Editing a nanobody against pantothenate kinase

Target, pantothenate kinase: MGPGRLKLTPQQALSRLVPHILEMESLAHKRIAIGLAGGPGTGKSTLAAELVTMLNATHPGSAALVPMDGFHMRHAKLEAMGQTDYKGAPHTFEGADFVTFLHHLKTATGVVSGPGYSRKIEDVVEDAFAVQPEVRVLVVEGNYLLLSEGPFAGVRPLLDYAVFIDVPRELVRQRLMKRHGEEGLFTPERNAAHIERNDLPNYDLVSASQDRADVVIELAVER

Starting nanobody: QVQLVESGGGLVQAGDSLRVSCAGSGFTFSDFLLGWFRQAPGKEREFVASIYWETQPYYADSVRGRFTISRDNAESMMYLQMNSLKPEDTAVYYCAAFDLSASSSQNFEDYVYWGQGTQVTVSS

Predicted complex (target, then binder):
Amino acid sequence: MGPGRLKLTPQQALSRLVPHILEMESLAHKRIAIGLAGGPGTGKSTLAAELVTMLNATHPGSAALVPMDGFHMRHAKLEAMGQTDYKGAPHTFEGADFVTFLHHLKTATGVVSGPGYSRKIEDVVEDAFAVQPEVRVLVVEGNYLLLSEGPFAGVRPLLDYAVFIDVPRELVRQRLMKRHGEEGLFTPERNAAHIERNDLPNYDLVSASQDRADVVIELAVER
Amino acid sequence: QVQLVESGGGLVQAGDSLRVSCAGSGFTFSDFLLGWFRQAPGKEREFVASIYWETQPYYADSVRGRFTISRDNAESMMYLQMNSLKPEDTAVYYCAAFDLSASSSQNFEDYVYWGQGTQVTVSS
Repeated sequence: MGPGRLKLTPQQALSRLVPHILEMESLAHKRIAIGLAGGPGTGKSTLAAELVTMLNATHPGSAALVPMDGFHMRHAKLEAMGQTDYKGAPHTFEGADFVTFLHHLKTATGVVSGPGYSRKIEDVVEDAFAVQPEVRVLVVEGNYLLLSEGPFAGVRPLLDYAVFIDVPRELVRQRLMKRHGEEGLFTPERNAAHIERNDLPNYDLVSASQDRADVVIELAVER
Repeated sequence: QVQLVESGGGLVQAGDSLRVSCAGSGFTFSDFLLGWFRQAPGKEREFVASIYWETQPYYADSVRGRFTISRDNAESMMYLQMNSLKPEDTAVYYCAAFDLSASSSQNFEDYVYWGQGTQVTVSS
């Protein structure tokens, strides 16, 4: 029996998730981790940020965003592996470091800093965010949180609740094409090739992991 | 301990096919990026193809459409099927395994493993 599946707008998703997470927080005696997983282009980052905002509106300072994005391998390592064209695939991340970091966050009593990813320099930035000691809810956001193999396999046991964000493949393709076009770094043909050879295969891999979630939310398109 | 052993190299004529193999031991394939690199005389070693777990294989542009990487996890084998071979494909072919479970704080050279290489020679 797989996880329950809901078709919701972003607002409806938040309206369901916030009360559930607050109940979990009230019953927990320790820091909890809520995972928001989904493929590239599904809007999970925006939803995660909004979720943190709403939780903090209820209990100020109680929630923090923990993005997986800062755990990219550095460019030099990708060059040594011959993998620079495949940045974003699961093997181009420091998955073991992410598992270790998340484990530390769940038990930490002081401030913990974490890395981020800069599109401007196309590389990792150290100390891009911090989790304060009073934070009780970690909102963990990333593509590969629910993978069952490889270095990321250790993430799922650390999540107290796991949400998979689902958006139809073709809509994801359209969103990625628009986003890459707005960034203006490459031709439309090169952007399309990258999407077909990298982003969409990563989306497919991530979609295959949704059975490890507690709930799947199909995000409805807003008009 | 990680060990990689290539086999299947040889001398062939342009246009022929050849399959090289890499026997792996001492690791869990899903924790490693597996790949083929090659080095022609007087040149630097260059990427040829790679494969990771459930993702699609990746190829250098010079071999895309002609070479196919595959693996057999049950037999701990990786393969490179080379079709439509050209004299410029002449090189020593190395299999490699990159440990994705290692910490980024460590020297990654200590977590990259190479085979001894197998010679592929393509005559015109």

The target site includes a helical patch at K77, A80 and M81, a loop bearing Q83, Y86, P90 and H91, and nearby E94 and D97. Another loop carries E149 and P151, and a helix presents R197, P201 and L205. Numbering runs sequentially along each chain rather than by antibody convention.

All structures and binding effects here are computed, not measured. Each design edits the binder's parent sequence, meaning the best so far, and is compared with it.

Design 1. Against the parent sequence, W53→L in CDR2 is predicted to lose on binding. The tryptophan lies against target L147, E149 and L205, whereas leucine reaches only E149. Binder Y111 picks up target K77, but this apparently does not make up for the smaller side chain. The edit is dropped.

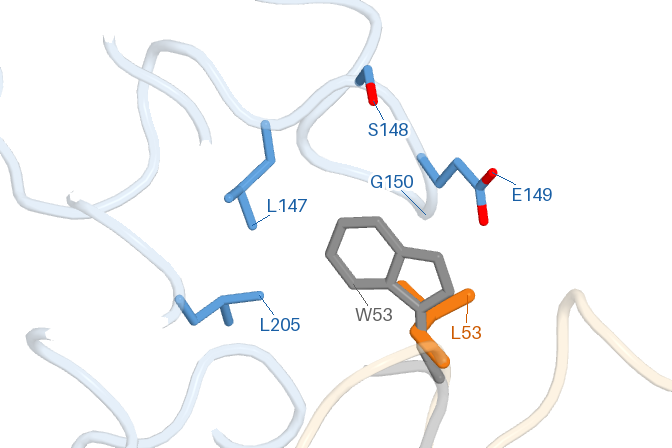
W53→L near target L147, E149 and L205, with the old side chain gray, the new one orange and target residues blue. In every panel, a dashed line is a polar contact in that particular model; the text goes by what most predictions agree on, which may be fewer bonds.

Design 2. Y52→Q with W53→R, both in CDR2, greatly weakens predicted binding. The original rings cover target P90, H91, L147, E149 and L205, and the variant has no reliable placement. Flexible polar side chains may suit this partly hydrophobic surface poorly, though either edit could be responsible. Both are dropped.

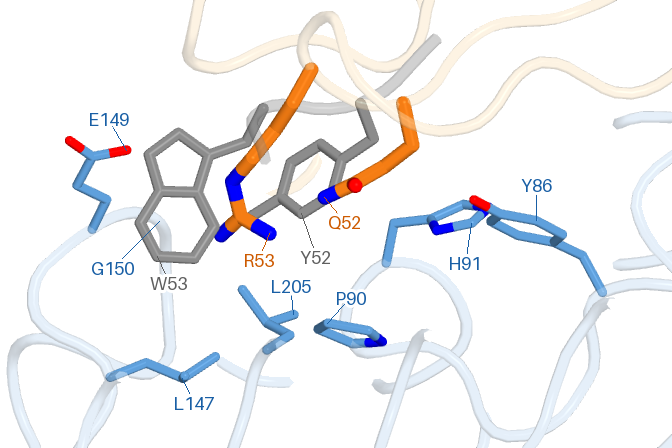
Y52→Q and W53→R near target P90, H91, L147, E149 and L205.

Design 3. If F108→I is applied in CDR3, binding is expected to fall sharply. Phenylalanine rests on target K77 and A80, while isoleucine keeps only A80. Elsewhere, binder F47 shifts from target G82 to Y86, and binder Y58 and Y111 gain target A89 and K77. Lost reach may matter, but these mixed changes hardly explain so large a fall. The parent sequence stands.

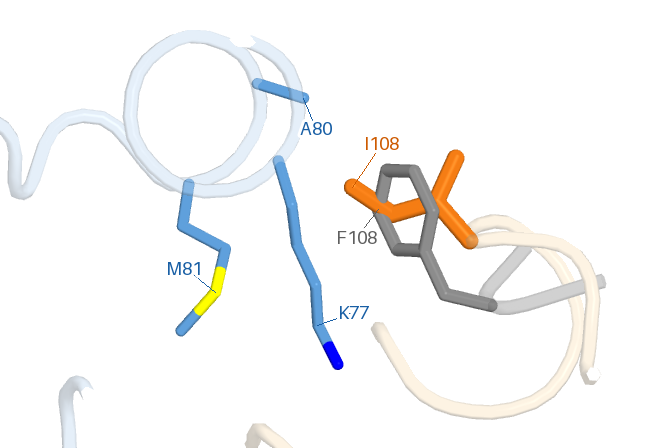
F108→I beside target K77, A80 and M81.

Design 4. Edited by Q56→M in CDR2, the binder is predicted to hold the target more strongly. Glutamine hydrogen-bonds to the backbone of target R197 and touches P201, whereas methionine settles against P90 and L205. Binder F47 and Y111 also gain target Y86 and K77. A flexible nonpolar chain between proline and leucine seems worth more than the hydrogen bond. This becomes the parent sequence.

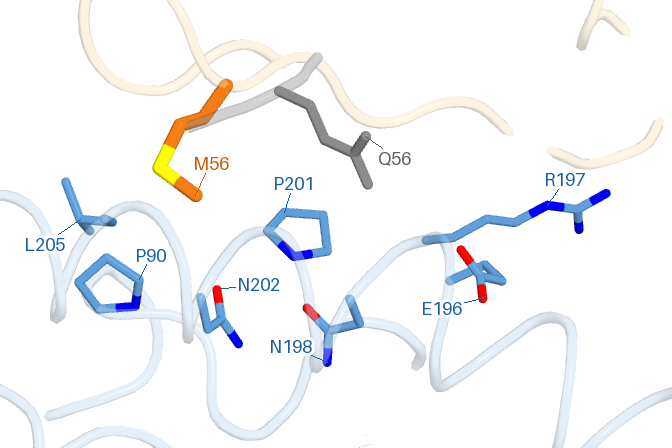
Q56→M among target P90, R197, P201 and L205.

Design 5. W53→L in CDR2 with N107→P in CDR3 likely wins on predicted binding. Leucine keeps target E149 and gives up L205, while binder M56 adds target P201. Position 107 has no lasting contact before or after. Since W53→L lost in design 1, proline may help by stiffening CDR3, or M56 may make the tryptophan dispensable. Both edits carry forward.

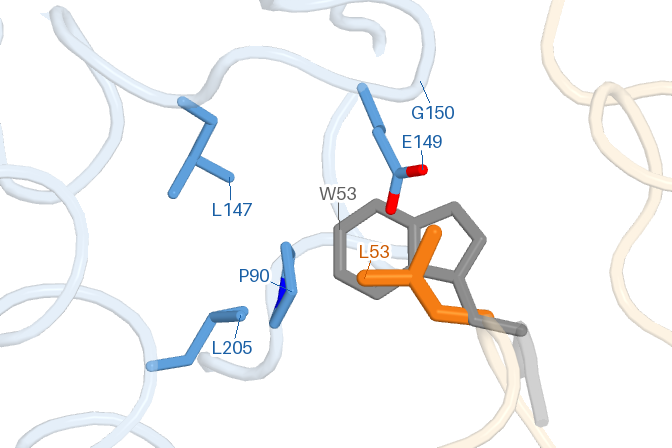
W53→L near target E149 and L205.

Design 6. D31→N in CDR1 with P57→T in CDR2 strengthens modelled binding. Position 31 goes from no steady contact to grazing target G150 and P151, and position 57 makes none either way. Removing a negative charge near target E149 could help, as could freeing the CDR2 backbone, but the contacts explain little. Both edits join the parent sequence.

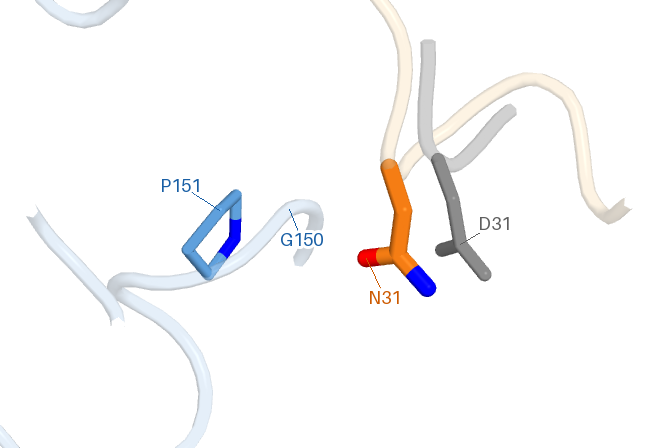
D31→N beside target G150 and P151.

Design 7. If L100→G and F108→L are applied in CDR3, predicted binding drops steeply. Leucine 100 sits against target H91 and P151, but glycine only brushes A96 and P151. Phenylalanine 108 now spans target K77, A80 and M81, and its replacement just skims A80. Thinner packing at both places is the likely cost. Neither edit is kept.

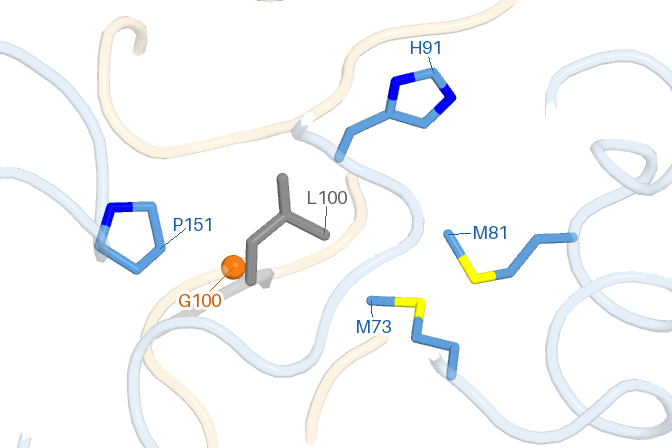
L100→G near target H91 and P151.

Design 8. With F98→L in CDR3, the binder is expected to bind far less strongly. Both side chains contact target M81, but binder F47 loses target Y86. Aromatic rings pair well with methionine sulfur, so leucine may be a poorer partner even while touching it. F98 stays.

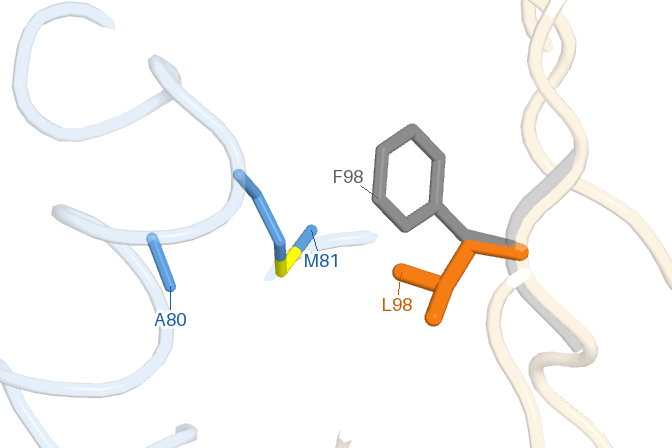
F98→L beside target A80 and M81.

Design 9. L33→I in CDR1 with Y58→I in CDR2 loses heavily on predicted binding. Position 33 keeps target H91 but loses Q83, and position 58 keeps Y86 but loses A89 and H91. Binder F37 and F47 also release target M81 and Y86, and binder Y59 loses its backbone hydrogen bond to Y86. Branching close to the backbone may fit badly here, loosening the neighbors too. Both edits are dropped.

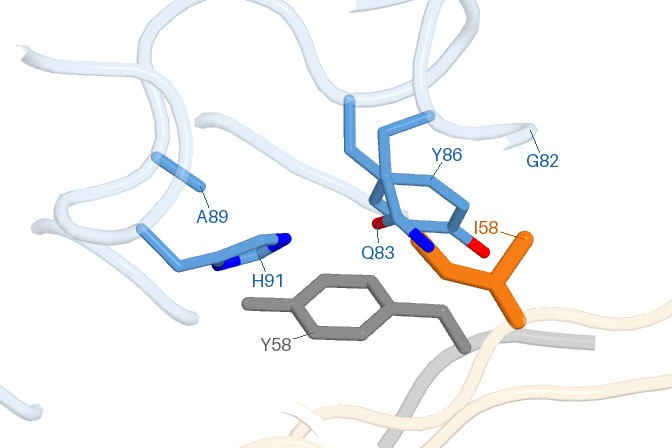
Y58→I near target Y86, A89 and H91.

Design 10. S30→D and N31→E in CDR1, Y58→L in CDR2 and L100→F in CDR3 together weaken modelled binding severely. In the parent sequence, the CDR1 pair grazes target E149, G150 and P151, while Y58 and L100 both meet H91. The variant finds no dependable pose. Repulsion from E149, a missing ring at 58 and crowding at 100 are all possible causes. None of these edits is kept.

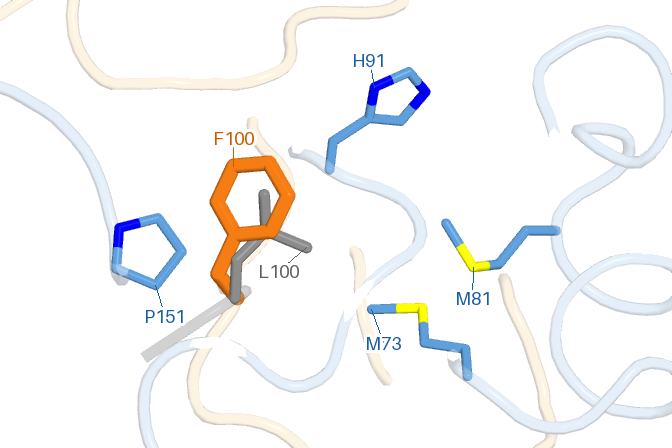
L100→F near target H91 and P151.

Design 11. If Y58→W in CDR2 and S104→Y in CDR3 are applied, computed binding falls a long way. Y58 fits against target Y86, A89 and H91, while S104 touches E94 and hydrogen-bonds to D97 through both backbone and side chain. The new complex cannot be modelled with confidence. Either larger residue may overfill its space, and both are dropped.

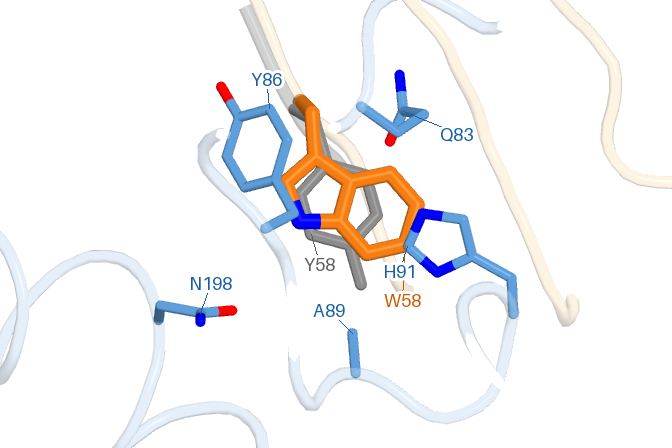
Y58→W near target Y86, A89 and H91.

Design 12. Edited by Y52→G in CDR2 and F108→I in CDR3, the binder is predicted to bind much more weakly. The edits remove one ring from target P90 and H91 and another from K77, A80 and M81, and no trustworthy pose emerges. Glycine offers no side chain to pack, though its share of the loss is unknown. The parent sequence stands.

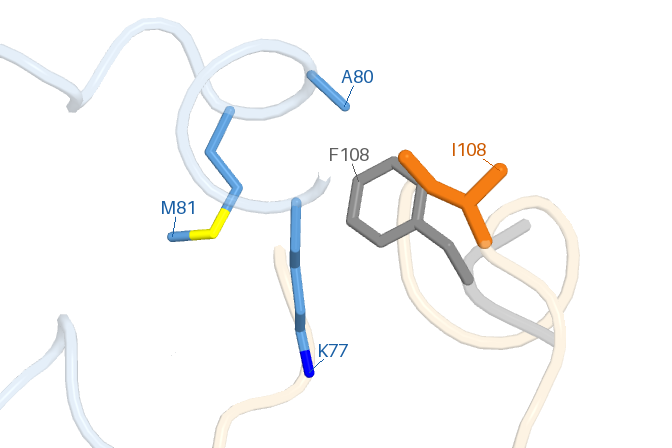
F108→I near target K77, A80 and M81.

Design 13. Y52→F in CDR2, with F108→I, Y111→R and V112→S in CDR3, likely wins on predicted binding. F52 keeps target P90 and H91 and adds P151, which binder L100 releases. I108 holds target K77 and M81 without A80, and binder L33 gains M81. R111 gives up the tyrosine's contact with K77, and position 112 has no stable contact in either form. A less polar ring may suit the prolines, but no edit is isolated. Given designs 3 and 12, I108 seems to depend on its context. All four edits carry forward.

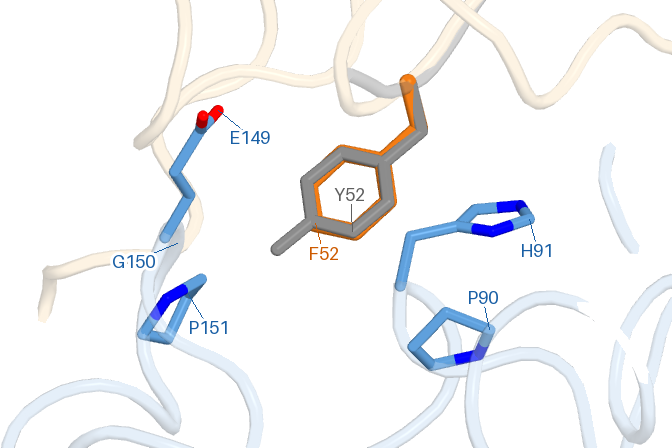
Y52→F among target P90, H91 and P151.

Design 14. L33→V in CDR1, Y58→N in CDR2, and F98→P and S103→R in CDR3 sharply weaken predicted binding. The first three shrink side chains that together cover target M81, Q83, Y86, A89 and H91. The last puts a long cation where serine only grazes D97. The pose becomes uncertain, plausibly through lost packing, and all four edits are dropped.

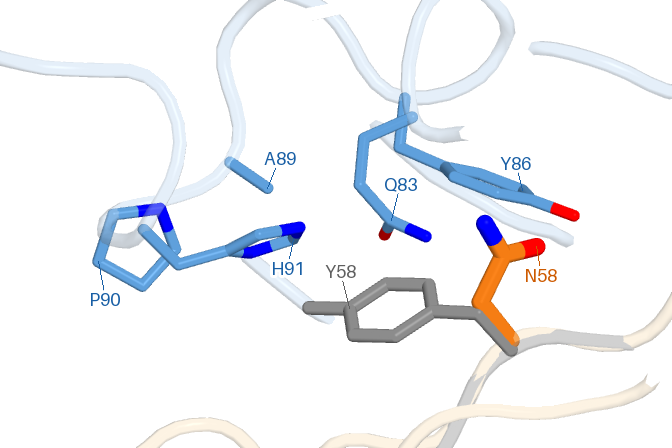
Y58→N, laid onto the parent sequence's pose, near target Y86, A89 and H91.

Design 15. If L33→H is applied in CDR1, binding is expected to drop steeply. Histidine meets the same target residues as leucine: M81, Q83 and H91. Binder F47 loses target Y86, while binder R64 gains a hydrogen bond to it and L100 regains target P151. The contacts do not account for the loss, but burying a polar ring beside methionine may be costly. L33 stays.

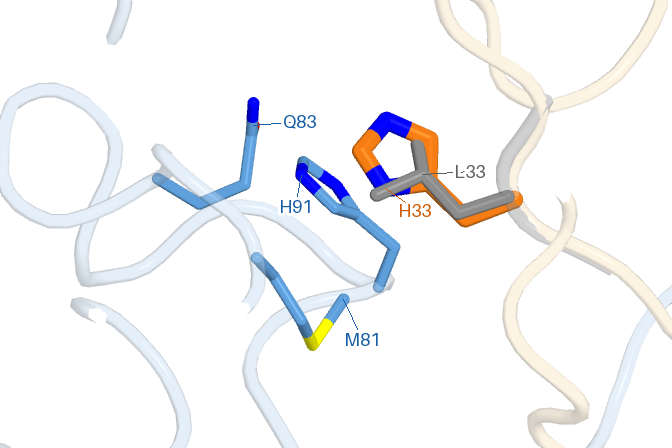
L33→H among target M81, Q83 and H91.

Design 13 is the best overall, with a confidently modelled interface and far better predicted binding than the start. It carries D31→N, Y52→F, W53→L, Q56→M, P57→T, N107→P, F108→I, Y111→R and V112→S.

Its sequence: QVQLVESGGGLVQAGDSLRVSCAGSGFTFSNFLLGWFRQAPGKEREFVASIFLETMTYYADSVRGRFTISRDNAESMMYLQMNSLKPEDTAVYYCAAFDLSASSSQPIEDRSYWGQGTQVTVSS

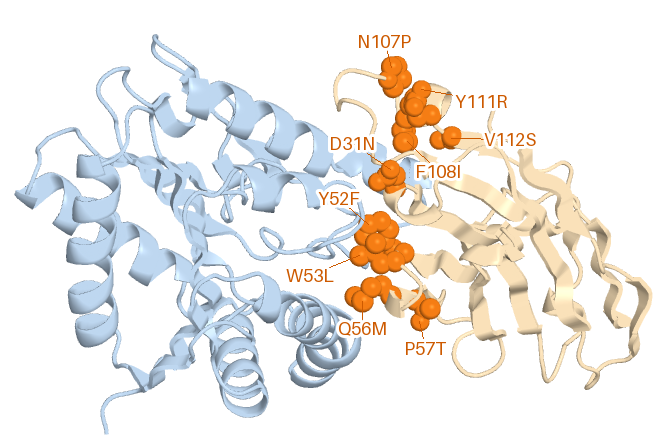
The final complex, with the target pale blue, the binder pale orange and side chains that differ from the start as orange spheres.

The predictions favor close, mostly nonpolar packing around target M81 and the loop from Q83 to H91. In the binder, that means leucine at 33 and phenylalanine at 98, supported by framework F37 and F47. They also favor methionine at 56, facing target P201 and L205. Binder Y58, L100 and an aromatic residue at 52 appear worth keeping around target H91, though they were changed only in combinations. Binder positions 53 and 108 accept smaller hydrophobic residues in some backgrounds only.

Polar contacts complete the modelled interface: binder S50 with target Q83, the Y59 backbone with Y86, S104 with D97, and D61 in a salt bridge with R197. The predictions argue against histidine at binder position 33 and leucine at 98. More tentatively, they discourage glycine at packing positions, added acids near target E149 and bulk at binder position 104.